Nanobody recognition of MoaE

A tryptophan, carried on a strand and offering a broad aromatic face, is the most distinctive residue of the site considered here. The target is the molybdenum cofactor biosynthesis protein MoaE from a Thermoplasmata archaeon, and the binder is a nanobody. All structures and outcomes are computed, and none rests on a measured affinity.

Target sequence: MSPVQALKELGAPGLGGIVLFVGRVRPDRTRLGRVRALTYESHRALALEEFRALEAEARERYEVGRIVIWHRIGTVPVAEPSVVIGAASAHRRAAFDATSMLIERLKSDVPLWKSERVRPGRPLRRRPSRGPARSAG

Starting nanobody: QVQLAESGGGLVQPGGSLRLSCSASGGTDGIGWMGWYRQAPGKQRELVASIRMRGGIRTNYADSVKGRFTISRDNVEKRVYLEMNNLKPEDTAVYYCNAIKLMTRYWGQGTQVTVSS

This is the structural model for those sequences.
Amino acid sequence: MSPVQALKELGAPGLGGIVLFVGRVRPDRTRLGRVRALTYESHRALALEEFRALEAEARERYEVGRIVIWHRIGTVPVAEPSVVIGAASAHRRAAFDATSMLIERLKSDVPLWKSERVRPGRPLRRRPSRGPARSAG
Amino acid sequence: QVQLAESGGGLVQPGGSLRLSCSASGGTDGIGWMGWYRQAPGKQRELVASIRMRGGIRTNYADSVKGRFTISRDNVEKRVYLEMNNLKPEDTAVYYCNAIKLMTRYWGQGTQVTVSS
Repeated sequence: MSPVQALKELGAPGLGGIVLFVGRVRPDRTRLGRVRALTYESHRALALEEFRALEAEARERYEVGRIVIWHRIGTVPVAEPSVVIGAASAHRRAAFDATSMLIERLKSDVPLWKSERVRPGRPLRRRPSRGPARSAG
Repeated sequence: QVQLAESGGGLVQPGGSLRLSCSASGGTDGIGWMGWYRQAPGKQRELVASIRMRGGIRTNYADSVKGRFTISRDNVEKRVYLEMNNLKPEDTAVYYCNAIKLMTRYWGQGTQVTVSS
């Protein structure tokens, strides 16, 4: 995943406005220590369907020519990009509005989830939610 | 923190039916997906069915339950239901409700379903 490659894919004649959002993993403090990485999982086929639906909705609502929605799966270390979302349009307003909508809707609509990996010294396992079983994506 | 409460489990004969219910509470705005997983003794937890909670209905089923189980929702009250028909002994498991809110998964305590003569 490369933000530079996303910019290249968004570029086209007549699309003078490009907006790109890059989400990077932060070293947030938790009860168990500082986050070193996030592990992302999804229902892959459903997540891809949701991406297609969100792109179609953005194109219907806004005058955008190109869209990128990229999200990593697996373990993403602190400071690395986990998500790249962008839109390109003739004029900047549509690119801003589409990108903003896509960011919010990705978090609310896509069956994608994360878990924290914290700083070493962690013999205490990060516990799953209250269910008695291991997570399966 | 989202809290999930399951109900409707029990003992039923092969070929019978049960209806599971799950209610979400504790900050349910932003729940995008809910669903059911199950875990039989000695097996890993597996997806049974999932349903989109925002916008139009979209569902996914494990192959082993297609045509027998139906997931449905009340996306205003943040409830999901699992209608289980033509139950088989291999459906015996603890059934867990699941929700995804803003990239975080939440689990219920589970409800036992036992299919036995």

Numbering runs sequentially along each chain and follows no antibody scheme. In the starting model, the nanobody's CDR3 meets that tryptophan, W113, through I100 and R105. The CDR2 arginines R52, R54 and R58 pair with the target's E50 and D109, while W33 of CDR1 lies against the target's L46, E50 and P111. Every mutation is made in the nanobody, and each mutant is compared with the reference, the best design up to that point.

(1) In the S50T/R58F/R105Y mutant, predicted recognition of the target is far poorer than in the reference. Phenylalanine cannot keep the salt bridge from R58 to the target's E50, a plausible cost. However, S50 of CDR2, which grazed the target's L46, and R105 change too, and the mutant cannot be placed reliably enough to tell the effects apart.

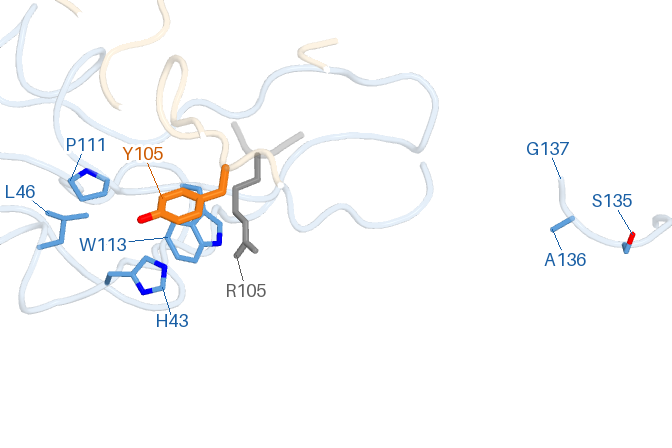
R105Y near the target's P111 and W113, with the old side chain gray, the new one orange and target residues blue. Each close-up shows one of several predicted models, with close polar atoms joined by dashes; the text goes by what most predictions agree on, which may be fewer bonds.

(2) With G32I/R52T/R105F, the result is a looser predicted binder than the reference. I32 in CDR1 reaches the target's D109 and V110, and F105 stays against W113, but T52 gives up the salt bridge to E50. The pose shifts, and the nanobody's W33 loses its hydrogen bond to the D109 backbone. The added hydrophobic contact apparently does not compensate.

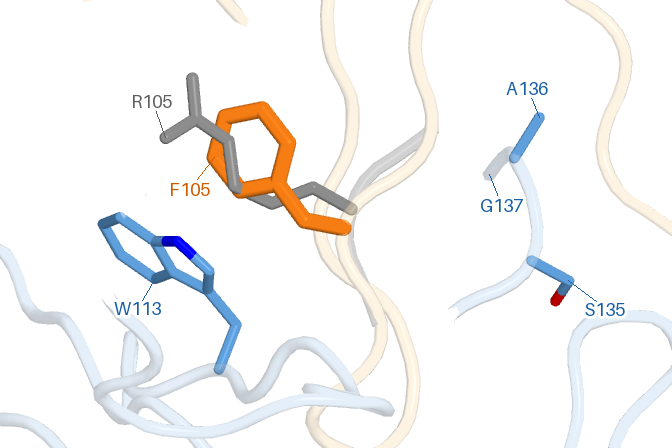
R105F beside the target's W113.

(3) Computationally, the nanobody carrying R54D/R105K/Y106A binds much less favorably than the reference. R54 formed a salt bridge with the target's D109, and D54 instead sets one carboxylate near another. This repulsion is a likely cause, though it is not tested alone. In CDR3, K105 still touches W113, and position 106 has no lasting contact before or after.

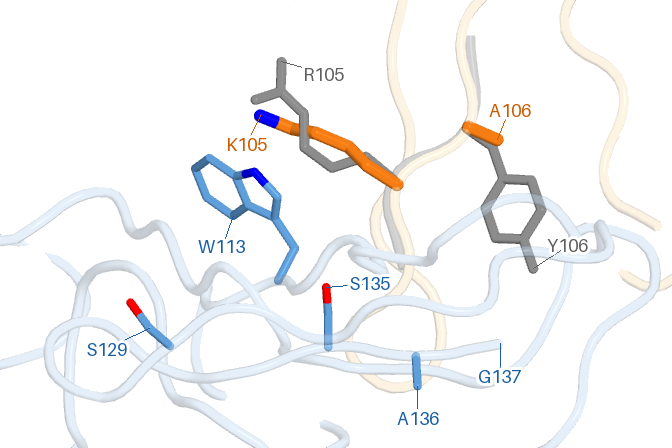
R105K/Y106A with the target's W113 and nearby C-terminal residues.

(4) The R105N mutant is predicted to bind less tightly than the reference. Both side chains touch the target's W113, so the contacts alone do not explain the decline. The short, polar asparagine may cover the indole ring less well than the long arginine does.

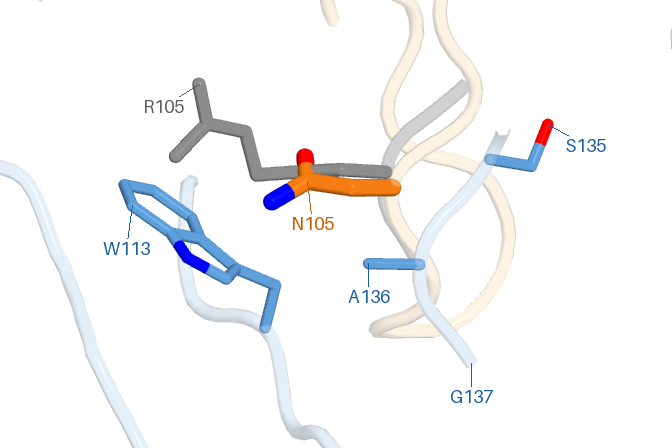
R105N beside the target's W113.

(5) According to the model, M53S/M103Q/R105I increases binding, and this mutant becomes the reference. I105 presents a wholly nonpolar side chain to the target's W113. Q103 keeps the backbone hydrogen bond to K114 and trades contact with L106 for K107, while the nanobody's framework residue Y37 gains contact with the target's H43. Position 53 in CDR2 makes no persistent contact either way. Isoleucine seems well suited to an aromatic face, but the credit belongs to the mutations jointly.

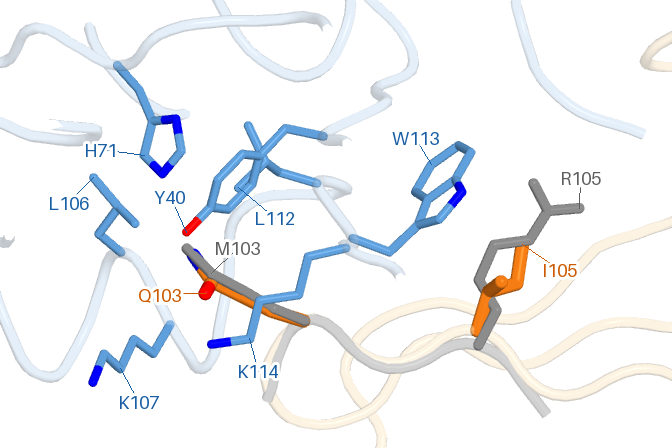
M103Q/R105I with the target's L106, K107, L112, W113 and K114.

(6) For the G56P mutant, predicted affinity rises, and the proline is retained. Neither residue at this CDR2 position has a steady contact with the target. The nanobody's R52 nevertheless gains a salt bridge to the target's D109, while Q103 loses touch with L112. Proline restricts the backbone, so it may act by holding the loop in a useful shape.

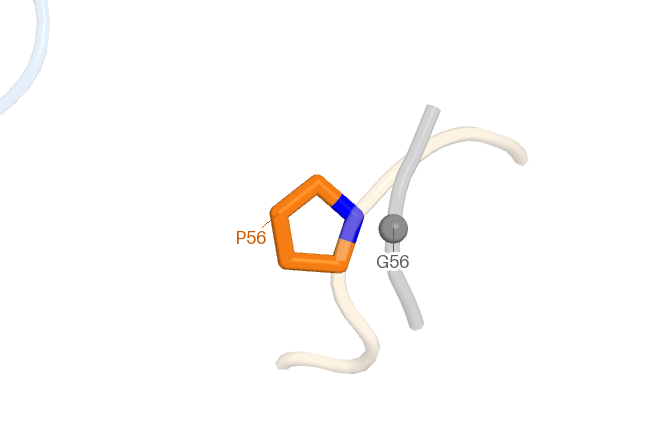
G56P, with no target residue close enough to be drawn.

(7) In the I57G mutant, computed recognition is poorer than in the reference. This position also stays clear of the target, yet the nanobody's S50 loses a hydrogen bond to the target's H43. Glycine may leave CDR2 too flexible to support its contacting residues.

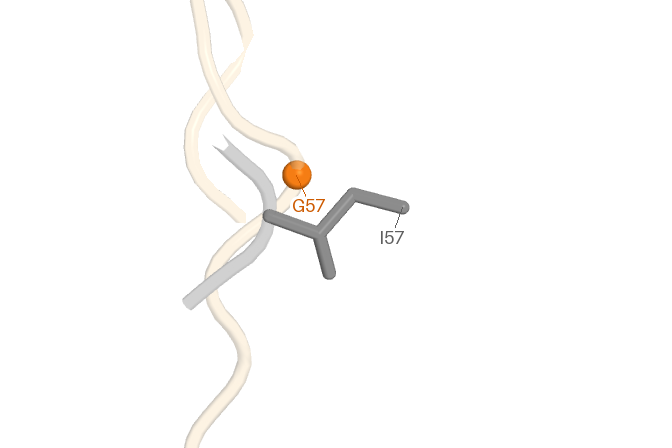
I57G, with no target residue near enough to appear.

(8) I105L yields a nanobody predicted to bind about as tightly as the reference, which keeps I105. Leucine rests against the target's W113 as isoleucine does, suggesting that the ring accepts either branching pattern at this size.

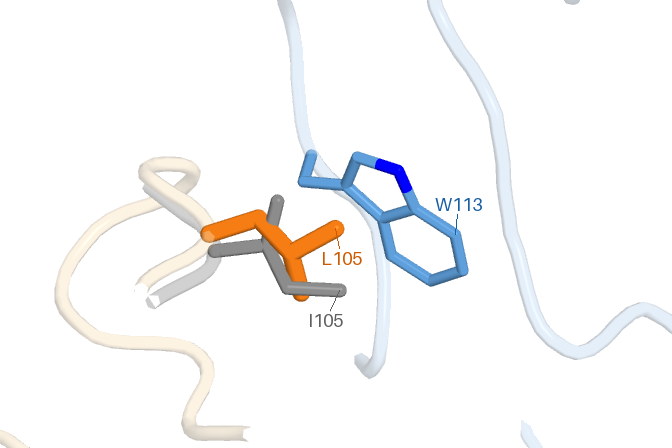
I105L beside the target's W113.

(9) Computationally, the R52E/I100T/I105V mutant binds far less favorably than the reference. No dependable pose emerges, so only the former contacts can guide interpretation. R52 bridged the target's E50 and D109, both of which should repel a glutamate. T100 and V105 also reduce the nonpolar surface available to P111 and W113. Any of these changes may contribute.

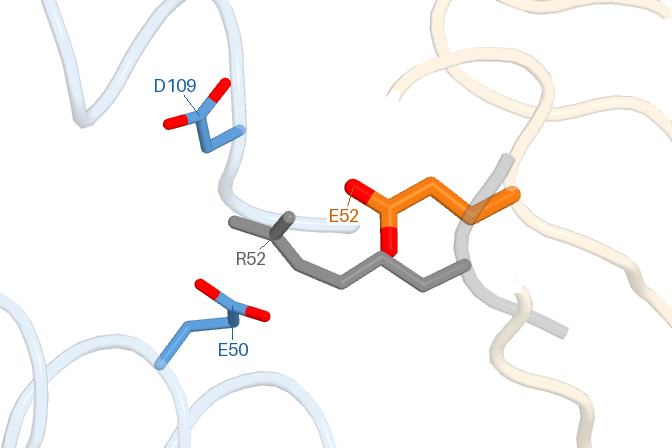
R52E with the target's E50 and D109.

(10) The complex with the S50P mutant is predicted to be tighter, making it the new reference. Serine hydrogen-bonded to the target's H43, whereas proline forgoes that bond and fits against both H43 and L46. A compact, rigid, nonpolar ring appears to be worth more here than the polar interaction.

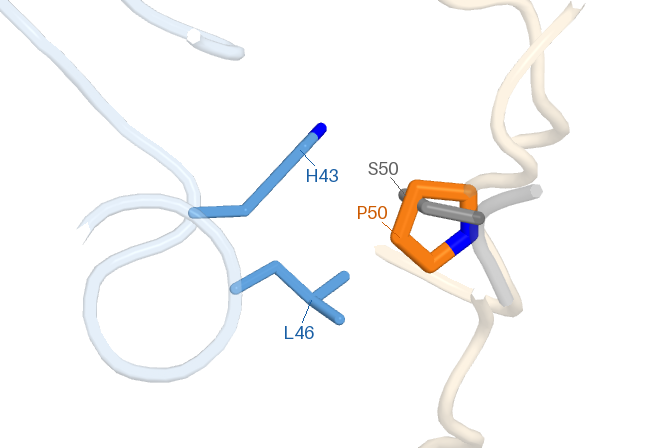
S50P with the target's H43 and L46.

(11) According to the model, R52N decreases binding. Asparagine forms hydrogen bonds to the target's E50 and the D109 backbone, but the salt bridges to those residues are gone. The pose shifts, bringing CDR1 into backbone bonding with the target's S108, while W33 loses its bond to D109 and P50 leaves H43. Neutral hydrogen bonds seem an inadequate substitute for arginine's charge and reach.

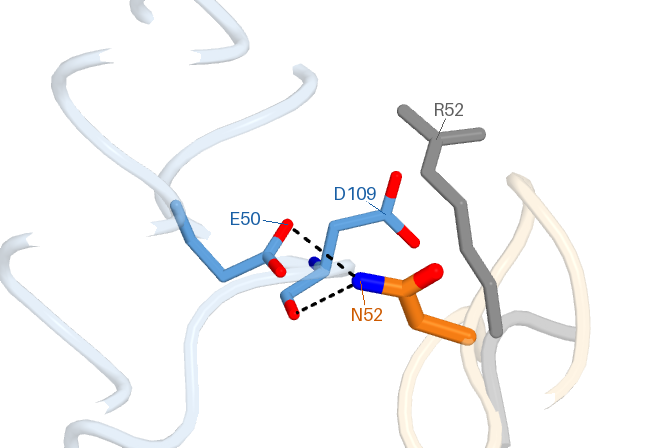
R52N with the target's E50 and D109, the old binder being laid onto the new pose.

(12) For I105L, now in the P50 background, predicted affinity stays about level, and I105 remains. Contact with the target's W113 persists. The nanobody's Y37 parts from the target's H43 without evident cost.

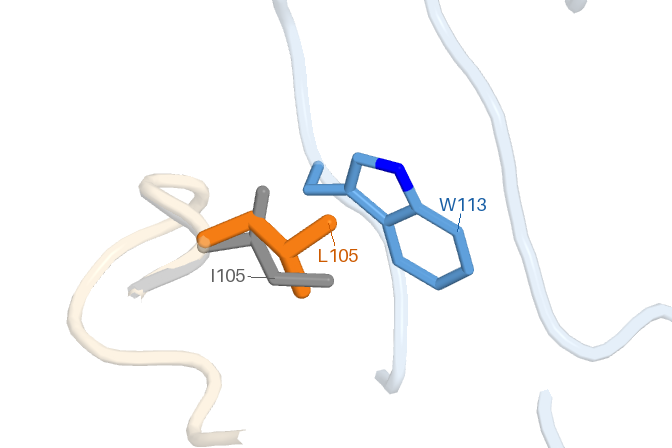
I105L against the target's W113.

(13) In the P50Y/L102E/T104F mutant, modelled recognition is poorer than in the reference. Y50 still meets the target's H43 and L46, and in CDR3, F104 reaches K114 where threonine only brushed W113. L102 lay against the target's K107 and S108, but E102 scarcely reaches the lysine despite its complementary charge. Either that lost contact or the bulk at position 50 could be responsible.

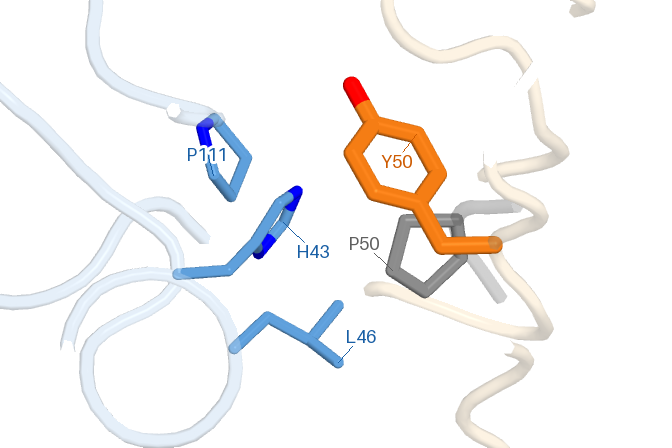
P50Y with the target's H43, L46 and P111.

(14) P50S/Q103M/I105R, which restores the starting residues at these positions, gives a much looser predicted binder. S50 only skims the target's H43 and L46. M103 keeps the backbone bond to K114 and touches H71, K107 and L112, while R105 stays on W113 and adds a salt bridge to E41. That ion pair does not rescue the mutant, which supports the reference residues as a set.

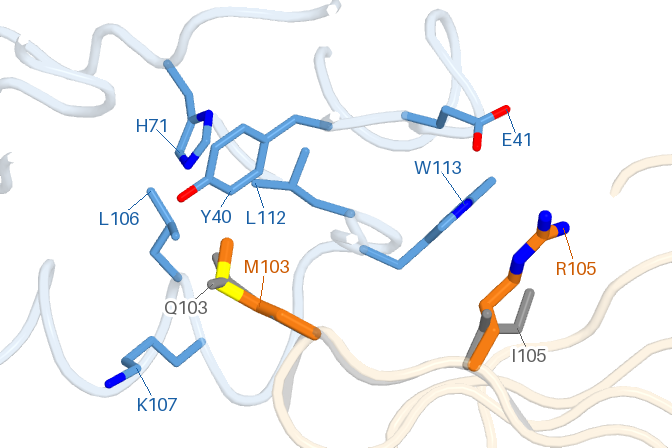
Q103M/I105R with the target's E41, H71, K107, L112 and W113.

(15) Computationally, the nanobody carrying P50K binds unfavorably compared with the reference. Lysine still touches the target's H43 and L46, but its neighbors rearrange. The nanobody's Y37 and L47 lose H43, N60 gains a hydrogen bond to it, and R58 forms a salt bridge with the target's E49. A long, charged side chain probably disturbs the close fit that proline allows.

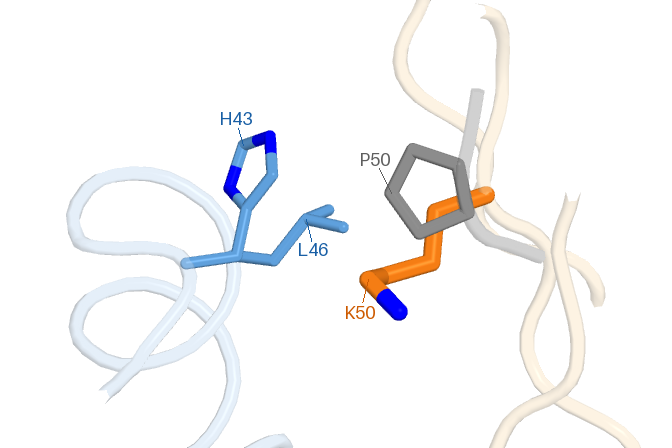
P50K with the target's H43 and L46.

(16) The L102H mutant is predicted to bind about as tightly as the reference, and L102 is kept. Histidine holds the contact with the target's S108 but loses K107, which suggests some tolerance at this position.

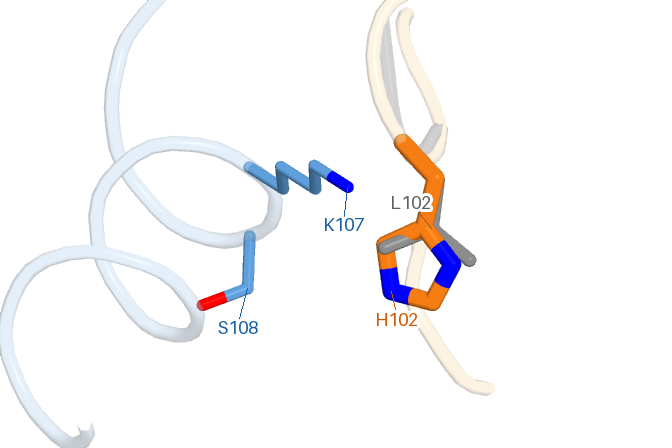
L102H with the target's K107 and S108.

The best design overall is the reference from mutant 10, carrying S50P/M53S/G56P/M103Q/R105I. Its interface is modelled with confidence, and its predicted binding is far better than that of the starting nanobody.

Final nanobody: QVQLAESGGGLVQPGGSLRLSCSASGGTDGIGWMGWYRQAPGKQRELVAPIRSRGPIRTNYADSVKGRFTISRDNVEKRVYLEMNNLKPEDTAVYYCNAIKLQTIYWGQGTQVTVSS

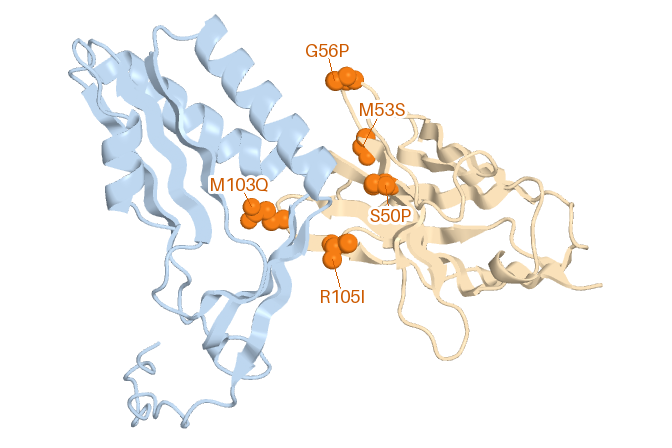
The whole final complex, with the target pale blue, the nanobody pale orange and the side chains that differ from the start as orange spheres.

For this target, the predictions favor positive charge facing E50 and D109, supplied by the nanobody's R52, R54 and R58, with R52 the best supported individually. They favor nonpolar cover for the target's P111 and W113, from I100 and an isoleucine or leucine at 105, and a compact proline at 50 against H43 and L46. W33 and the backbone bond from position 103 to the target's K114 complete the core, although their importance is not tested separately. Away from the contact surface, CDR2 fares better with P56 and with I57 left in place.

The same predictions argue against acidic residues at 52 or 54, neutral replacements for R52, asparagine at 105, glycine at 57, and lysine or possibly other large side chains at 50. Of these, the case against the acids and against bulk at 50 beyond lysine rests on combined mutations and is less certain.